User: I have a minibinder against a syntaxin 6/10/61 N-terminal domain-containing protein from Malpighiales. How does it sit?

Target: MASSFHEWESDPLFSAAEVVQDSSDRMESLFRRVLHQQSLVQSEHPDPRFLSSIEYHKRDLATILGTAKWQLEDFERAANSSIIANKSQTREDVISRHRQFIMAIREHINEVEKGVKGPSMGDSMRNSE

Starting design: MKALEETEKALKEAEGDPEKLAELAQKAKEKKVAAAEAGDDEDTEEYSIAFLEFLVSLLELKTEKLNQ

Co-folded model of the target and the binder:
Amino acid sequence: MASSFHEWESDPLFSAAEVVQDSSDRMESLFRRVLHQQSLVQSEHPDPRFLSSIEYHKRDLATILGTAKWQLEDFERAANSSIIANKSQTREDVISRHRQFIMAIREHINEVEKGVKGPSMGDSMRNSE
Amino acid sequence: MKALEETEKALKEAEGDPEKLAELAQKAKEKKVAAAEAGDDEDTEEYSIAFLEFLVSLLELKTEKLNQ
Repeated sequence: MASSFHEWESDPLFSAAEVVQDSSDRMESLFRRVLHQQSLVQSEHPDPRFLSSIEYHKRDLATILGTAKWQLEDFERAANSSIIANKSQTREDVISRHRQFIMAIREHINEVEKGVKGPSMGDSMRNSE
Repeated sequence: MKALEETEKALKEAEGDPEKLAELAQKAKEKKVAAAEAGDDEDTEEYSIAFLEFLVSLLELKTEKLNQ
């Protein structure tokens, strides 16, 4: 029976989309945590343990950003392969929705990176080592 | 089918509401899984499109909140 292969092709794309969405949720959670801890440093006398915690979370965020970028590339490859394999049967609105999803994730990643690096943050932390 | 019209109506009603958008995406995902298990390819595709539309709207809202 060939019907499970047909459904399998559709399912891998949605599984990839779900993985990318989960990575986006984790990015947002860590991003908010980093911003909160950074605001506490400006409000109180900085404790070395507190600064160490901020750097720890930034490293976790960088790892998640790299993972999300890789997952996005994987999703894009899977979507392109599906379109090529079913060129005459792939609906235009499906292609458009895949493109919109890729653009939304890419913009989200870009905004997280900009928020974490920030010009004032870069000045302060660059000279610590 | 009416899924496209229902999705557009739901998007309008959930505009600016991330909890509702997430709920709608989860419901579309559950319906997509059920349709795939039943072998209903047409519904599977339609719920897949709805799922992506709710996710895009949710991501755009989350990205706007990062910009404050």

Reply: Binder helix 3 lies along the target's helices, with L52, L55, V56 and L59 around target F101. Binder K29, K32, E45, E53 and K62 form salt bridges to target E18, D11, R91, R97 and D25/E28, respectively. Every structure here, and every gain, loss or tie, is computed rather than measured.

User: Each trial changes the baseline, the best binder so far. What about I49->N, E53->D and V56->T?

Reply: The predicted effect is negative. I49 and V56 cover target V94 and F101, and E53 pairs with R97. The variant has no reliable placement, so the cause is unclear.

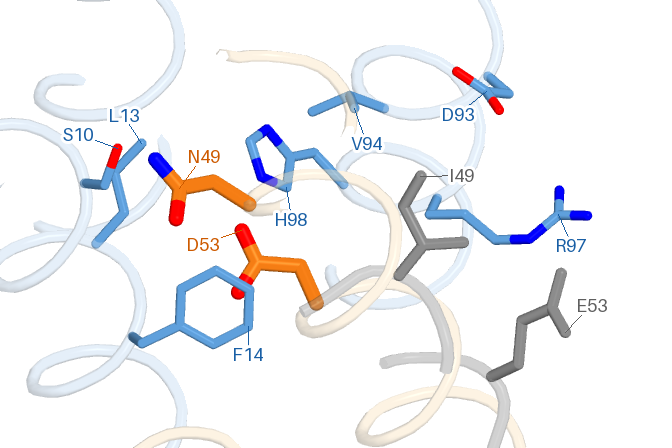
I49->N and E53->D overlaid on the earlier pose near target V94 and R97, with old side chains gray, new ones orange and target residues blue. Throughout, dashed lines are the polar contacts of just the one model drawn; the text goes by what most predictions agree on, which may be fewer bonds.

User: And E45->K, K62->Q and T63->I?

Reply: This scores below the baseline. Its position is uncertain, but it gives up the charges that pair with target R91, D25 and E28, and the hydroxyl that bonds to H108.

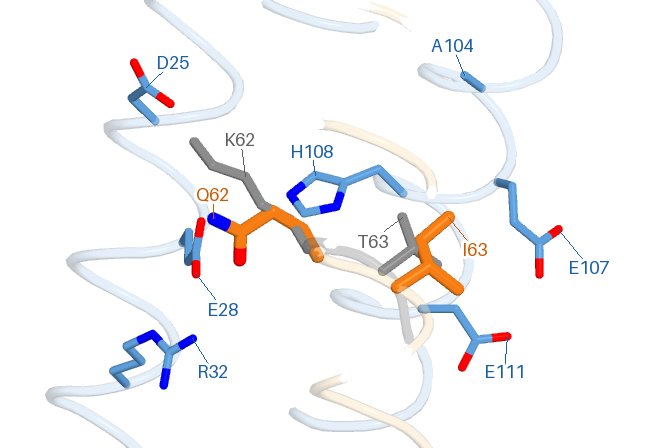
T63->I and K62->Q on the earlier pose, near target D25, E28 and H108.

User: D41->P with E53->K?

Reply: The pair is predicted to be damaging. No dependable pose emerges. D41 has no steady contact, but proline may disturb its helix, and K53 could repel target R97.

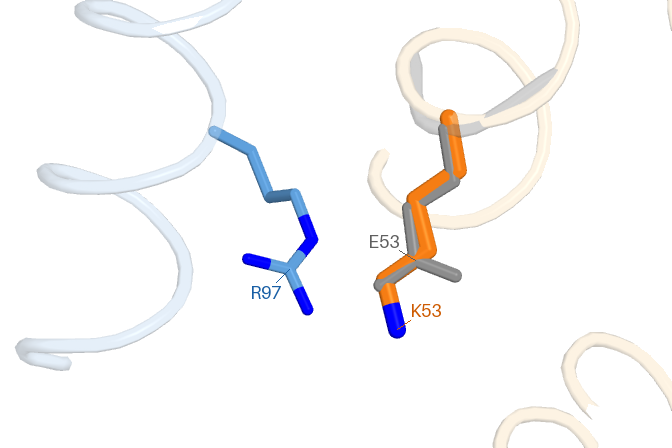
E53->K on the earlier pose, beside target R97.

User: What do K32->Y and E53->D do?

Reply: Predicted affinity is much higher, making this the baseline. Y32 trades a salt bridge with target D11 for a hydrogen bond and packing, while the shorter D53 still pairs with R97. Neither change can be credited alone.

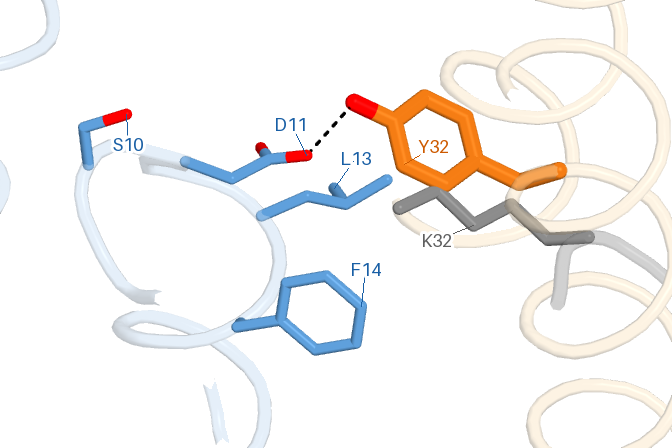
K32->Y near target D11 and F14.

User: A36->K and L52->F?

Reply: The result is superior by the score, and both carry forward. Position 36, previously without steady contact, gains a salt bridge to target D11. F52 retains R97, H98 and F101, leaves L13 and reaches F14, A17 and F75, plausibly filling this largely nonpolar pocket better.

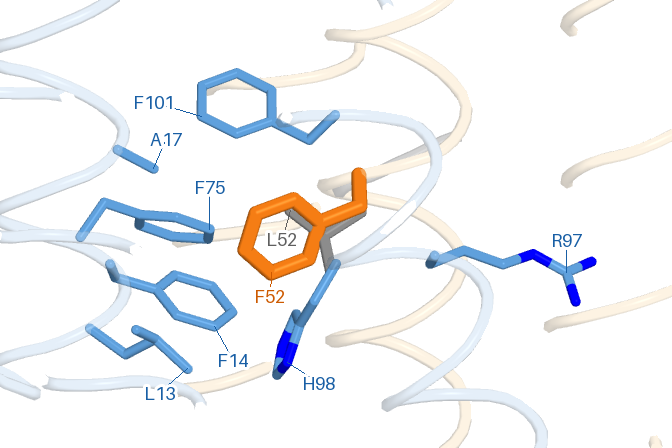
L52->F among target F14, A17, F75 and F101.

User: How about E45->M, V56->Y and T63->Q?

Reply: Predicted affinity is lower. M45 touches more of the target around R91, but Y56 leaves F101, Q63 loses threonine's hydrogen bond to H108, and binder L66 loses its packing. The larger side chains may unseat that end of the helix.

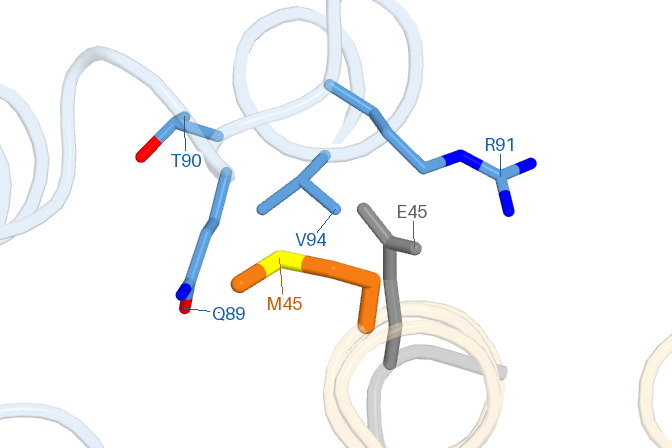
E45->M beside target Q89, T90, R91 and V94.

User: I49->N, K62->R and T63->V?

Reply: Together they are predicted to be advantageous, and all join the baseline. N49 hydrogen-bonds to target D93. R62 keeps the D25 salt bridge and adds a hydrogen bond to S24 and contact with H108. V63 packs like threonine, without its hydrogen bond. I49->N also appears in the first trial, so its companions evidently matter.

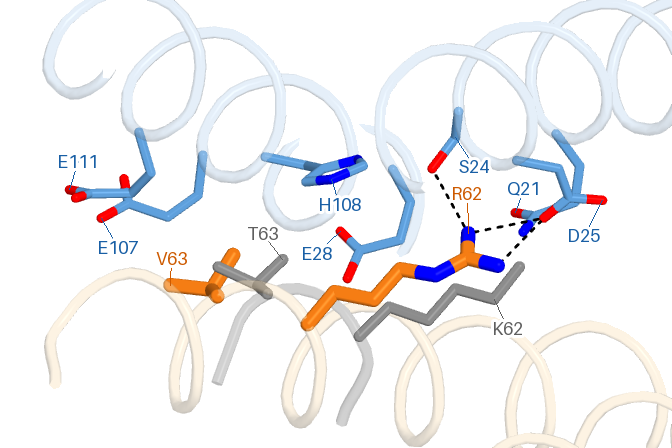
K62->R and T63->V near target S24, D25 and H108.

User: E45->G and V63->I?

Reply: They are predicted to be tolerated, leaving the baseline unchanged. G45 loses the salt bridge to target R91, though binder E42 gains a backbone hydrogen bond there, perhaps compensating. I63 still rests against E107 and H108.

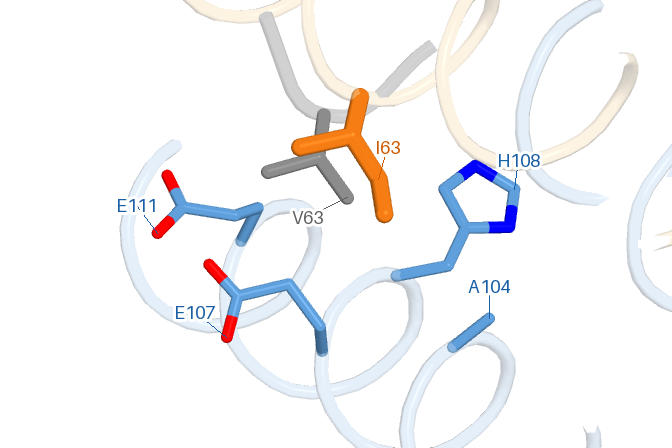
V63->I near target E107 and H108.

User: L59->K with R62->K?

Reply: This is inferior by the score. K59 bonds to target S24 and D25 but abandons F101, A104 and H108, while K62 loses S24 and pairs with D25 and E28. A charge so near nonpolar residues may be costly.

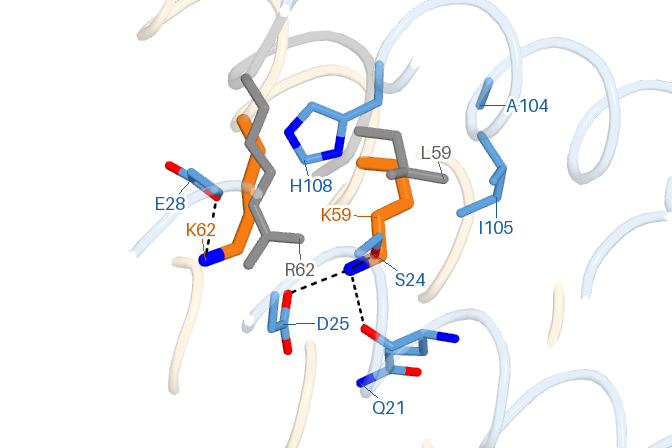
L59->K and R62->K among target S24, D25, E28 and I105.

User: F52->L and R62->A?

Reply: The predicted effect is strongly negative. The variant cannot be placed with confidence. It removes both the ring in the target's F75/F101 pocket and the charge facing D25, and either or both could matter.

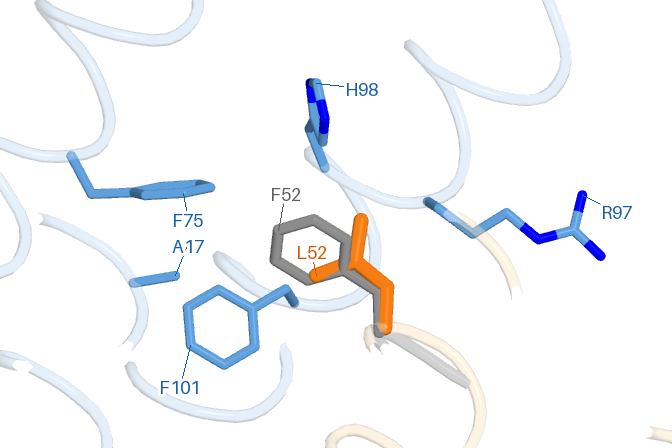
F52->L on the earlier pose, near target F75 and F101.

User: Y32->R, F52->M and R62->Y?

Reply: These score far below the baseline. R32 gains a salt bridge to target D11, but M52 loses A17, and Y62 loses S24 and replaces the D25 salt bridge with a hydrogen bond. Binder N49 also loses D93. The cost may be shared.

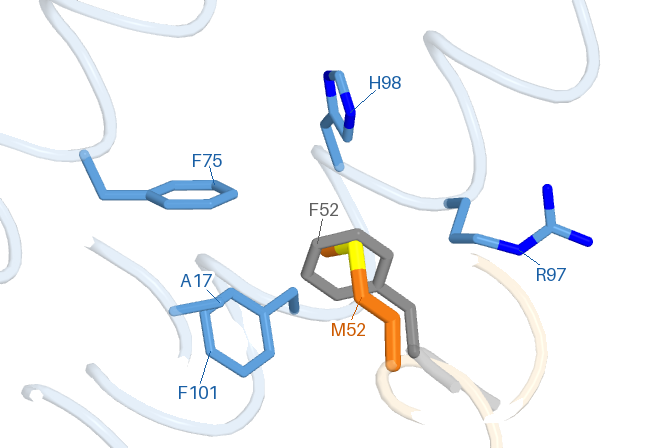
F52->M near target A17, F75 and F101.

User: Y32->Q and F52->V?

Reply: Predicted affinity is much lower. Q32 lacks tyrosine's hydrogen bond to target D11, and binder K36 loses its bridge there. V52 no longer reaches A17, F75 or H98, suggesting an underfilled pocket.

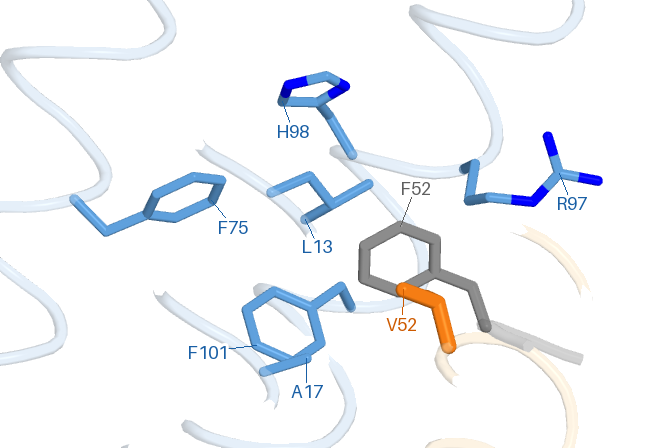
F52->V near target L13, F75 and F101.

User: What happens with V33->Y and L59->N?

Reply: The predicted effect is positive, giving a new baseline. V33 has no steady contact, whereas Y33 lies against target S10 and F14 and hydrogen-bonds to E18. N59 gives up F101 and H108 but bonds to Q21 and S24 while still touching A104 and I105. A small neutral amide may suit this partly polar site, though Y33 could supply the gain.

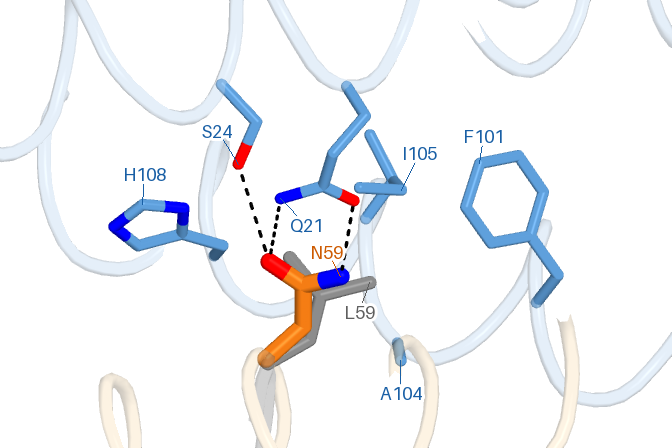
L59->N between target Q21, S24, A104 and I105.

User: K36->D and F52->L?

Reply: This scores about level with the baseline, which stays. Position 36 now only grazes the target with either charge. L52 loses target A17, F75 and H98 but keeps F101 and touches R97, so the ring appears dispensable in this background.

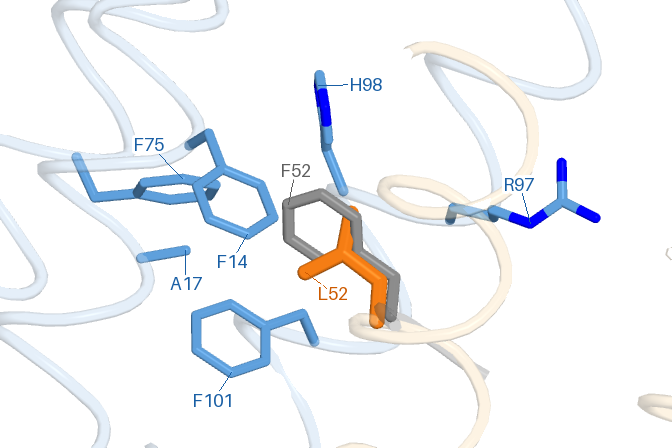
F52->L near target F75, R97 and F101.

User: E37->M and F51->L?

Reply: The predicted effect is neutral, so neither is kept. M37 gains contact with target W8, and leucine at 51 meets F14 just as phenylalanine does.

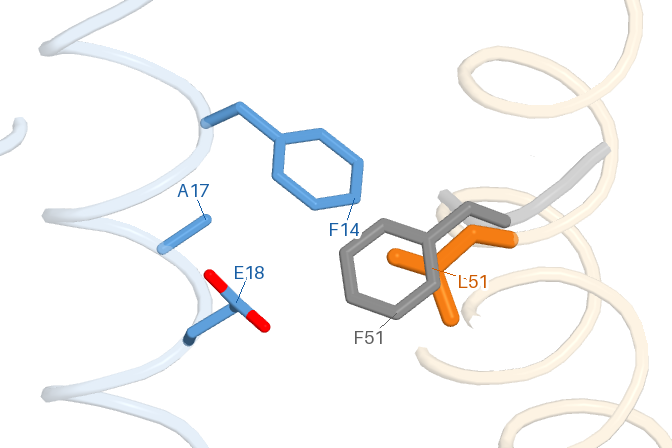
F51->L beside target F14.

User: Y32->A and R62->Q?

Reply: Predicted affinity is about the same, and the baseline stands. Alanine still touches target F14, by now Y32's only partner. Q62 loses the D25 salt bridge but stays against E28 and H108. Binder N49 regains its bond to D93, possibly offsetting the loss.

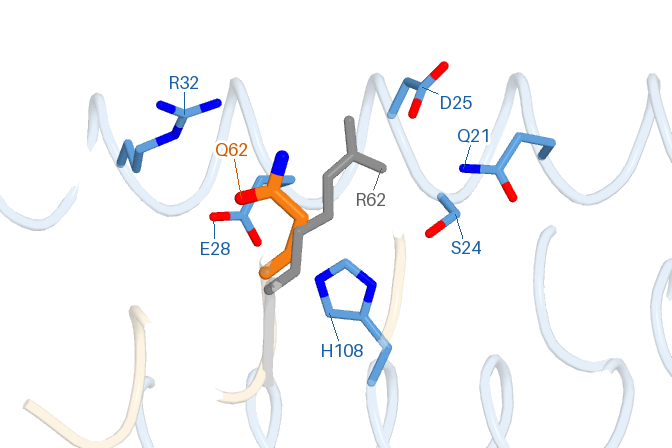
R62->Q near target D25, E28 and H108.

User: E37->S and L58->K?

Reply: The pair is inferior by the score. S37 only brushes target H6. K58, replacing a leucine that skims Q21, pairs with D25, but binder N59 loses its bond to S24 as R62 takes it up. That rearrangement may outweigh the new salt bridge.

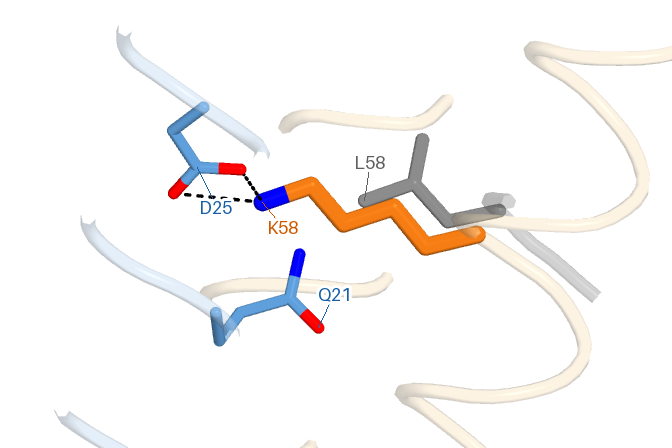
L58->K near target Q21 and D25.

User: Which design is best overall, and what does this target want?

Reply: The design from the V33->Y and L59->N trial scores far above the start, with a confidently modelled interface. It also carries Y32, K36, N49, F52, D53, R62 and V63.

Final design: MKALEETEKALKEAEGDPEKLAELAQKAKEKYYAAKEAGDDEDTEEYSNAFFDFLVSLNELRVEKLNQ

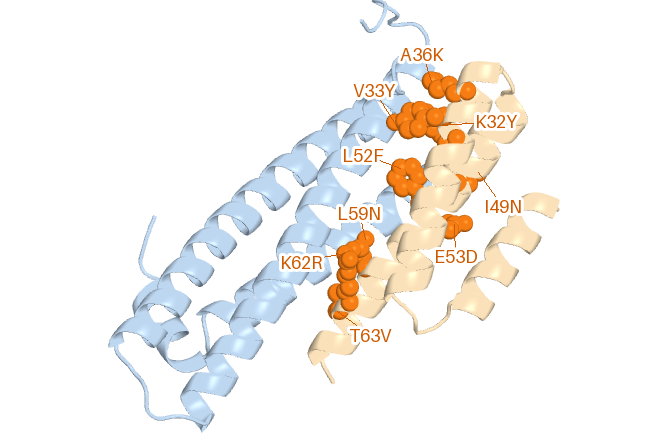
The final complex, with the target pale blue, the binder pale orange and changed side chains as orange spheres.

The predictions favor a nonpolar center, with binder F52, L55 and V56 around target F101, and tyrosine at 33 and a large hydrophobic residue at 51 against target F14. Around that center, they favor aspartate at 53 facing target R97, asparagine at 49 beside R97, asparagine at 59 facing Q21 and S24, arginine at 62 near D25, and valine or isoleucine at 63 against H108.

Once Y33 and N59 are present, positions 32, 36, 52 and 62 accept some substitutions. Variants with valine or methionine at 52, tyrosine at 56, or lysine at 53, 58 or 59 score lower, so these are worth avoiding, though each comes with other changes and none is individually established as the cause.